# Editing a minibinder against a Caulobacter protein

The target was the putative restriction endonuclease domain-containing protein from Caulobacter sp. Root342.

Target sequence: MQAVGILDNADRLELIDGLLLERPSETLAQTRMKAQLLRGLFAAAGDDINVIAGETLKLSPYNAPMPAFFLYDAEESLSSVDALTVGLVIDIATHGLASQSTTRAELYAHHGVRDYWVVDPDHRVTAVHRRPVEGRYREISAHGADDSVQALVLPALSLRLTHLKPIL

Starting binder: SNDAKVIVVDAEGKSQAERDEIIASLEREDHVPDAELNRIADNPDLIVFARKGETDSLFYKQFLQ

Structure prediction before any mutation:
């Protein structure tokens, strides 16, 4: 979003269906999970996968959400990453998986994002959404904290929540 | 290679033969239809699978609601 200096919170805004919306504040559990994931994702990505945190992902003229992370092949330019070239999008749930998966998952599925993860920091479950067809993910899987989750488009990347370094 | 505890497949518009192939494919990956989770989902378009031997699949029922 290219706001002209009148918005104090411009770096926290998302564009959703043409509306500028401020991201909700994070809970302590979300902040801890984000810190754990940031460290773990950088380690798992290595040199071949770019990890971007806290930035908008332009999906279309009317939609530029700000996921917790998005990842893409290091050969691609950040300036041109879009719904078709992004390899993985990760969100951290605020109110459990069902609410977060329904609303935001439809946004990403409508734009064809091939691999979308929602991490529930309280239950330590990862909901993996795949096969976007006609605005819905046709395969959604739930992974426990002790399961290895491998990225679909970026297969060198995998994570297991129990292997992440704790944040006190 | 798929460690998921629960998998939900949206089979809207799929024939029974296509659904049987989906089931066979996931059974090869150690996932079987879960009767209790399918009743909870209560949606004829969905096929809900649990990993073979998973004793706590109902922990994930909130994912279906």
């Amino acid at each position: 979003m290219q706001a002209v200096g009148i918005l104090d919170n411009a770096d926290r805004l998302e564009l959703i269906d043409g509306l500028l919306l401020e991201r909700p504040s994070e809970t302590l559990a979300q902040t801890r999970m984000k810190a754990q994931l940031l460290r773990g994702l950088f380690a798992a990505a290595g040199d071949d996968i770019n990890v971007i945190a806290g930035e908008t992902l332009k999906l279309s003229p009317y939609n530029a959400p700000m996921p917790a992370f998005f990842l893409y092949d290091a050969e691609e330019s950040l300036s041109s990453v879009d719904a078709l070239t992004v390899g993985l999008v990760i969100d951290i749930a605020t109110h459990g998986l069902a609410s977060q998966s329904t609303t935001r998952a439809e946004l990403y599925a409508h734009h064809g994002v091939r691999d979308y993860w929602v991490v529930d920091p309280d239950h330590r479950v990862t909901a993996v959404h795949r096969r976007p067809v006609e605005g819905r993910y046709r395969e959604i899987s739930a992974h426990g904290a002790d399961d290895s989750v491998q990225a679909l488009v970026l297969p060198a990347l995998s994570l297991r929540l129990t292997h992440l370094k704790p944040i006190l | 290679s798929n460690d998921a505890k629960v998998i939900v497949v949206d089979a809207e518009g799929k024939s029974q033969a296509e659904r049987d192939e989906i089931i066979a494919s996931l059974e090869r990956e150690d996932h079987v239809p879960d009767a209790e989770l399918n009743r909870i989902a209560d949606n004829p378009d969905l096929i809900v699978f649990a990993r073979k031997g998973e004793t706590d699949s109902l922990f994930y029922k909130q994912f279906l609601q």

All structures and changes in binding reported here were predicted, not measured.

## Design 1: L64I

Binder residue L64, in helix 3, had no steady contact with the target. The L64I variant showed improved predicted binding and became the reference. I64 brushed target I140, S141 and A142, while binder Y60 gained contact with target G144. Isoleucine branches close to the backbone, which may have helped seat the helix against this target strand.

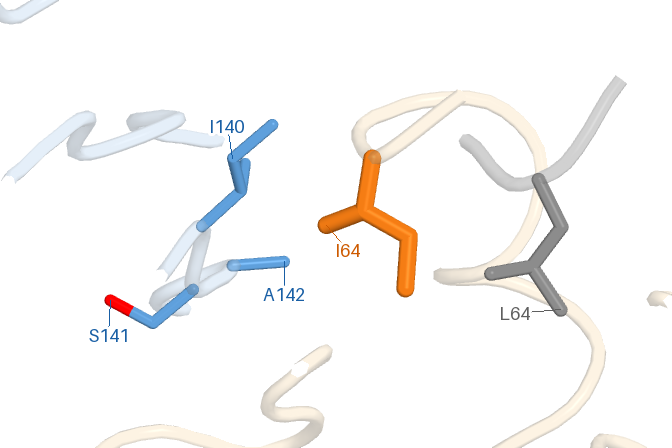
L64I beside target I140, S141 and A142, with the old side chain gray, the new one orange and target residues blue. Throughout, dashed lines are the polar contacts of just the one model drawn; the text follows the consensus of the predictions, so the two can differ.

## Design 2: D3E, L58P, Q62P

Binder loop residue D3 rested against target D147. In helix 3, L58 had no steady target contact and Q62 grazed target A98. Predicted binding went down sharply. E3 made a backbone hydrogen bond to target H143, and P62 leaned on target A98. Proline lacks the backbone NH that holds a helix together, so two of them may have strained helix 3.

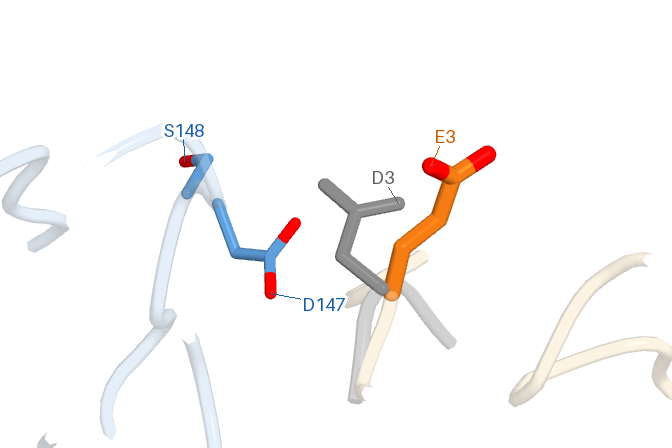
D3E with target D147 and S148.

## Design 3: D3E, H31Y, Q62P

D3E and Q62P returned with an edit to H31, a strand 2 residue with no steady target contact. The short version: likely worse binding. E3 formed a salt bridge with target R160 and a hydrogen bond to the backbone of target S148, but stayed near the like-charged D147. Y31 made no steady contact, and binder Y60 lost target G144. No single edit could be blamed.

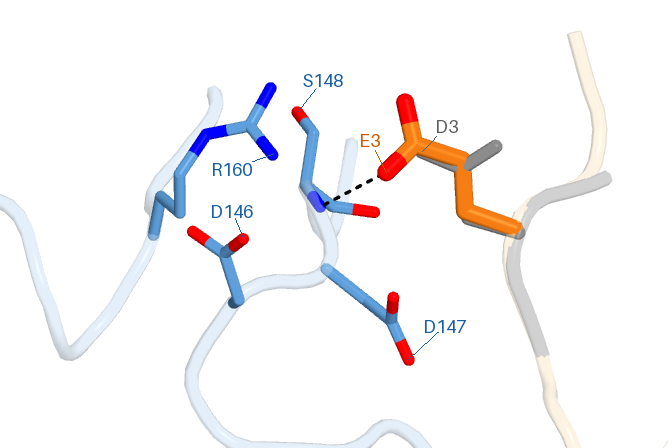
D3E with target D147, S148 and R160.

## Design 4: D3E

Here the only edit lengthened D3, the acid lying against target D147. With D3E in place, the binder was predicted to underperform the reference. E3 again reached target S148 and R160. Repulsion from D147 may have offset those gains, but the contacts did not settle the matter.

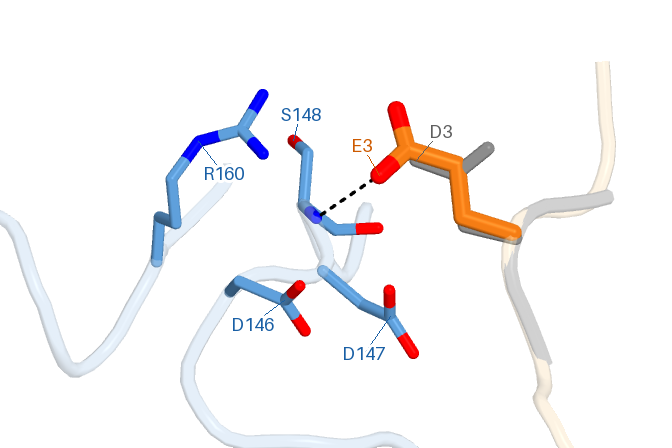
D3E among target D146, D147, S148 and R160.

## Design 5: N2S, Y60D, F63A

Loop residue N2 had no steady target contact. In helix 3, Y60 covered target V125, A142 and G144, and F63 met target D120, H123 and V125. This mutant's predicted binding was greatly diminished, and it could not be placed reliably on the target. Stripping two aromatic rings from a partly hydrophobic patch was a plausible cause.

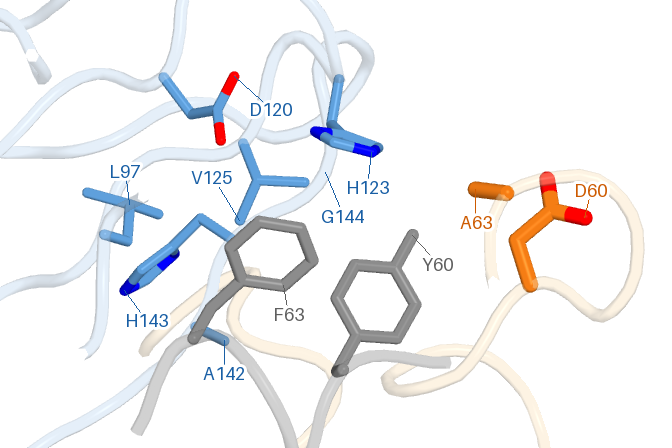
F63A and Y60D, laid onto the earlier pose, near target H123, V125 and A142.

## Design 6: E12F, Q62M, Q65A

Loop residue E12 formed a salt bridge with target R136, while Q62 and the terminal Q65 lightly touched target A98 and T102, respectively. The variant showed reduced predicted binding. F12 lay against R136 but could not pair with its charge, M62 met target H123, and A65 skimmed target A98. The lost salt bridge may have outweighed the new packing.

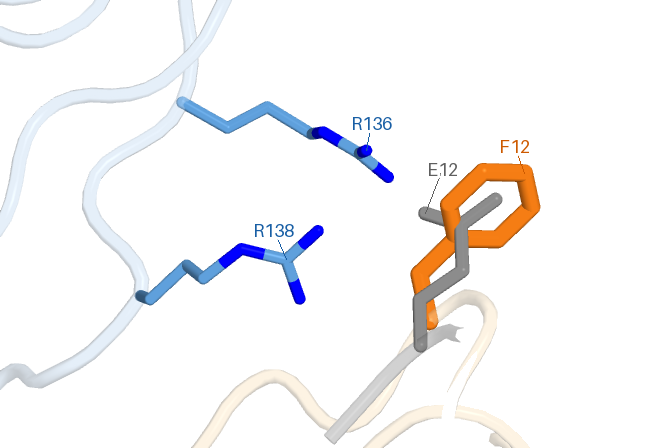
E12F with target R136 and R138.

## Design 7: D3E, R28A, Q62P

D3, beside target D147, and Q62, near target A98, were edited along with R28, a helix 1 residue without steady target contact. Predicted binding went up, and all three edits entered the reference.

E3 reached target S148 and R160. P62 settled against target H95 with a backbone hydrogen bond, and binder F63 joined it there. A28 made no steady contact. Design 3 differed only at positions 28 and 31, so residues outside the interface apparently mattered, perhaps by adjusting the binder's fold.

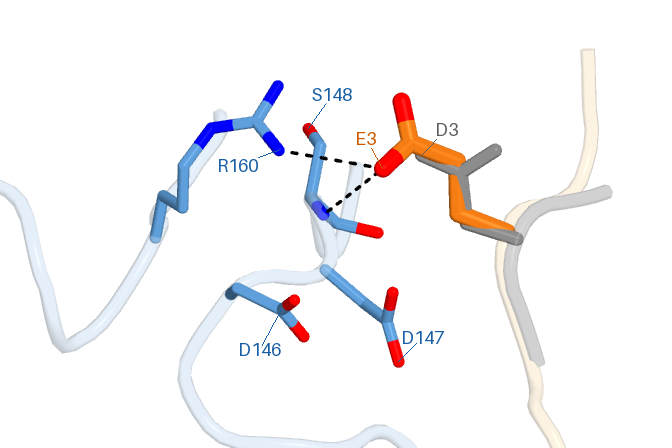
D3E alongside target D147, S148 and R160.

## Design 8: I64V

In the new reference, I64 sat against target I140, S141 and A142. The short version for I64V: likely much worse binding. V64 only grazed target S99, binder F63 moved onto the vacated patch, and binder E3 lost its salt bridge to target R160. Valine shares isoleucine's branching but is a carbon smaller, so both shape and reach seemed to count.

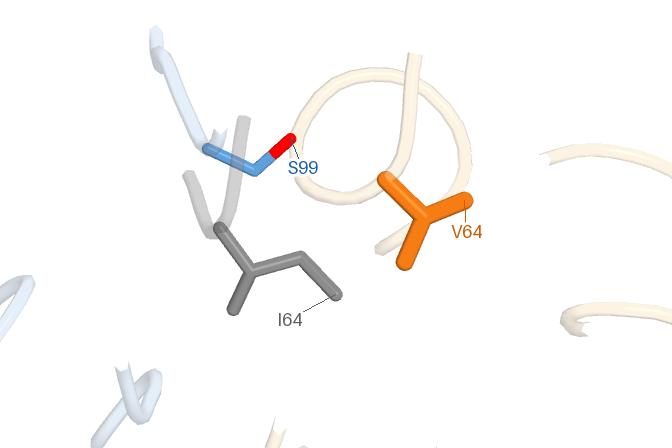
I64V near target S99, with the old binder laid onto the new pose.

## Design 9: K5R

K5, in strand 1, shared a backbone hydrogen bond with target A142 and formed salt bridges with target D146 and D147. With K5R in place, the binder was predicted to roughly match the reference, which kept lysine. R5 retained the bonds to A142 and D147 but not D146. Either positive side chain appeared to suit this acidic loop.

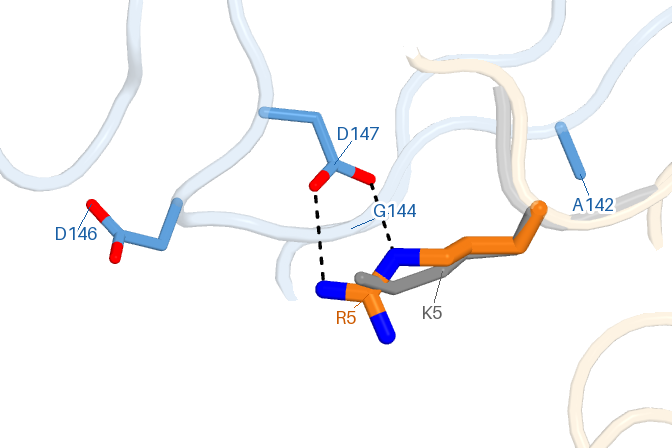
K5R with target A142, D146 and D147.

## Design 10: V8Y

V8, also in strand 1, was hydrogen bonded backbone to backbone with target I140. The mutant's predicted binding fell steeply, leaving no dependable model of the complex. Tyrosine can make the same backbone bond, so its bulk probably crowded the strand pairing or the binder's own core.

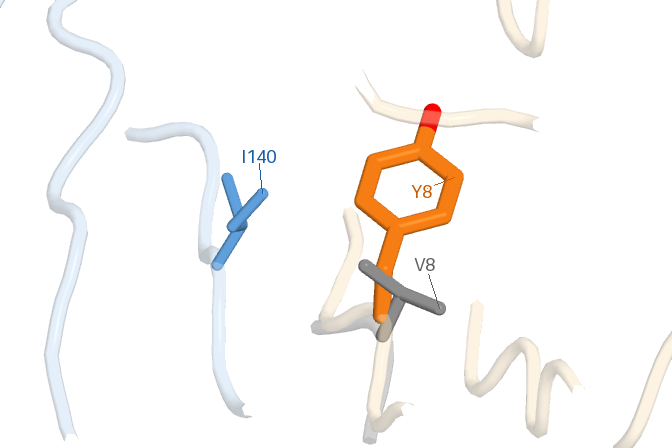
V8Y next to target I140.

## Design 11: I7A, D10N, F63V

In strand 1, I7 lay across target E139 and S141, and D10 formed salt bridges with target R136 and R138. F63 contacted target H95, D120, H123 and V125. The variant showed greatly reduced predicted binding, with its position on the target uncertain. Two hydrophobic side chains shrank and a charge vanished, and any of these could have contributed.

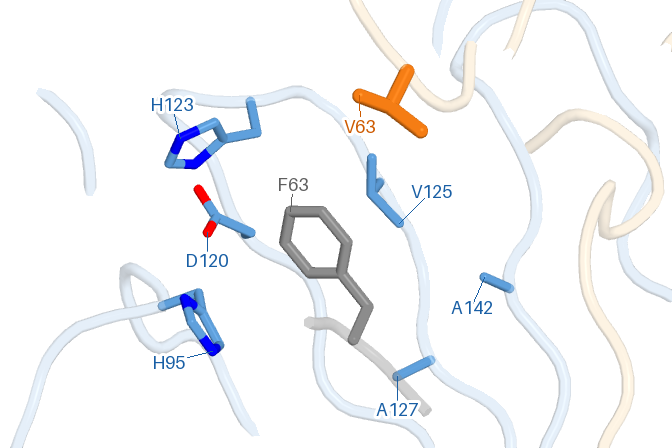
F63V, laid onto the earlier pose, near target H95, D120, H123 and V125.

## Design 12: F63Y

This edit added a hydroxyl to F63, the ring nestled among target H95, D120, H123 and V125. Predicted binding stayed about level, and the reference kept phenylalanine. Y63 hydrogen bonded to D120 but lost H123, while binder I64 lost target A142. The gain and losses may have cancelled.

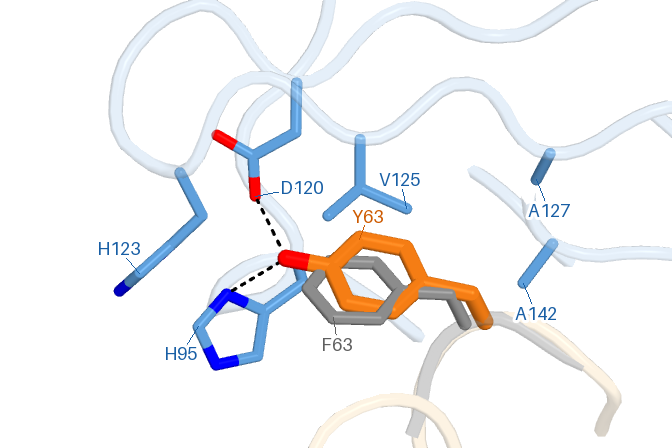
F63Y among target H95, D120, H123 and V125.

## Design 13: K5F, V6N, F63W

K5 and V6 both paired with the backbone of target A142, K5 also engaged target D146 and D147, and F63 sat by target H95 and V125. The short version: likely far worse binding. No trustworthy pose emerged. Phenylalanine cannot form salt bridges, asparagine favors strands less than valine does, and tryptophan may have been too large, but these effects were not separated.

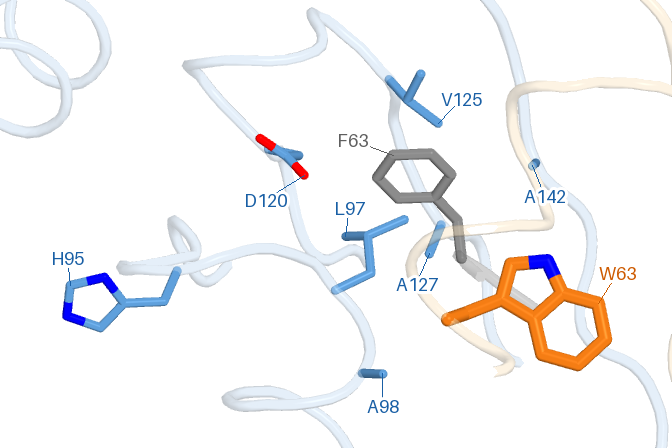
F63W with target H95, D120 and V125.

## Design 14: N2E, E3M, F63Y

N2 brushed target H143, E3 paired with target R160, and F63 occupied its site by target V125. With these edits in place, the binder was predicted to fall far short of the reference and could not be reliably positioned. F63Y alone had been tolerated, so suspicion fell on the lost charge at position 3, the added charge at position 2, or the combination.

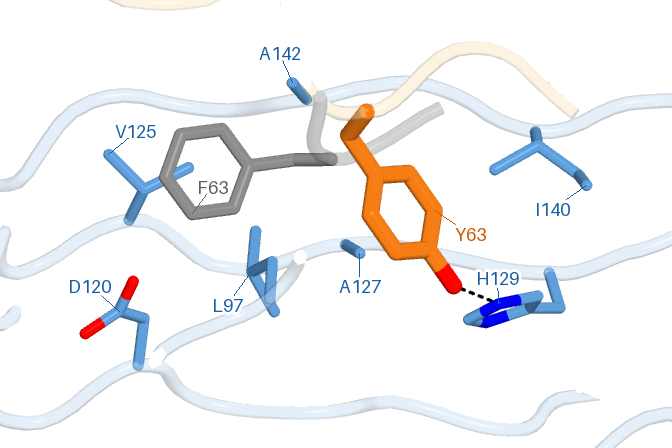
F63Y with target D120, V125 and A142.

## Design 15: E3D

This edit reverted E3, which contacted target D147, S148 and R160. The mutant's predicted binding was diminished. The shorter D3 kept only D147, and binder F63 lost target H95. Glutamate had hurt in design 4 yet helped here, so its value evidently depended on R28A, Q62P or both.

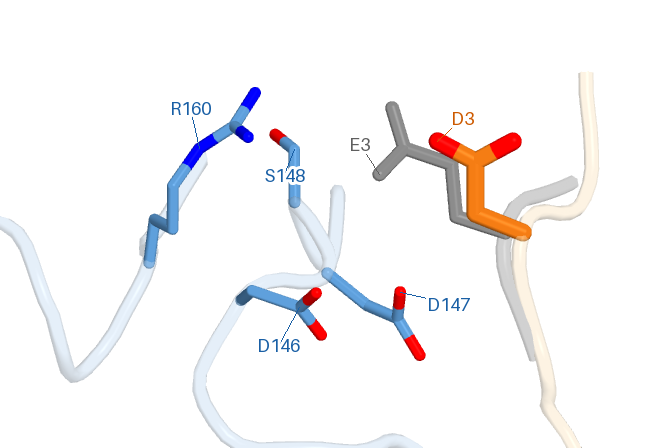
E3D with target D147, S148 and R160.

## Design 16: V9S

V9, in strand 1, made only glancing contact with target R131, R138 and E139. The V9S variant showed much weaker predicted binding and no reliable pose. Such light contacts hardly explained the drop. Valine's preference for strands may have helped hold this binding edge in shape.

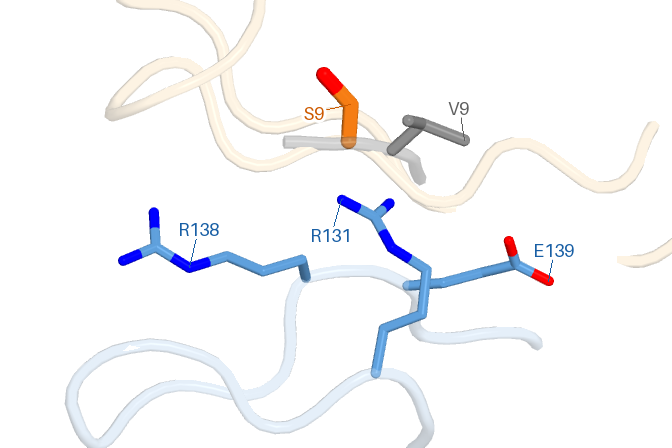
V9S, laid onto the earlier pose, near target R131, R138 and E139.

## Design 17: F59S

F59, in helix 3, rested on target H123 and V125. Predicted binding went down heavily. S59 made no steady target contact, binder F63 shifted toward target A127 and A142, and binder E3 lost target R160. The ring probably helped fix the orientation of the whole binder.

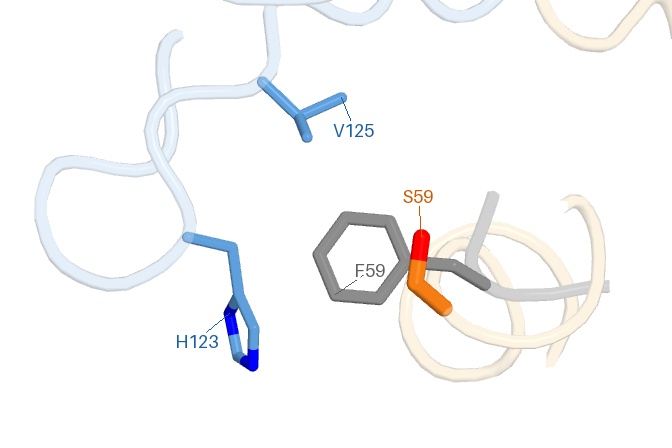
F59S with target H123 and V125.

## What this target wants

Design 7 was the best overall. It carried D3E, R28A, Q62P and L64I, had a confidently modelled interface, and was predicted to bind far better than the starting binder.

Final binder: SNEAKVIVVDAEGKSQAERDEIIASLEAEDHVPDAELNRIADNPDLIVFARKGETDSLFYKPFIQ

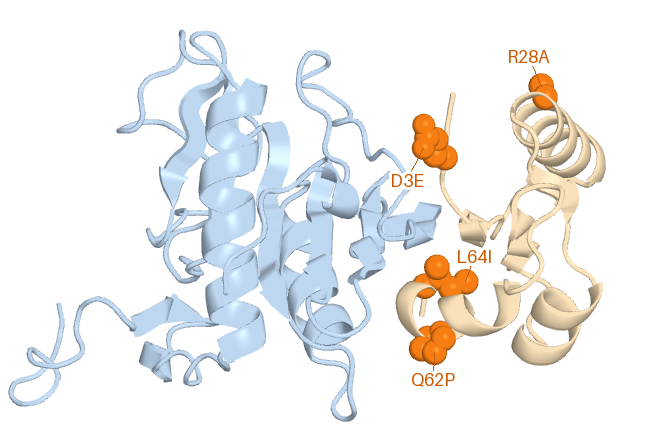
The final complex, with the target pale blue, the binder pale orange and side chains that differ from the start as orange spheres.

The predictions favored a binder strand, K5 to D10, paired along target R138 to A142, with small, strand-forming valines at positions 8 and 9. Complementary charges flanked it: lysine or arginine at position 5 for target D147, and acids at 10 and 12 for target R136 and R138. Glutamate at 3, reaching target R160, was favored only alongside A28 and P62.

On helix 3, the predictions favored aromatic rings around target V125: phenylalanine at 59, tyrosine at 60, and either at 63, though position 60 was never edited alone. Isoleucine at 64 beat both leucine and valine.

The predictions argued against shrinking those helix side chains, placing bulk at position 8 or serine at 9, and edit sets that removed the flanking salt bridges.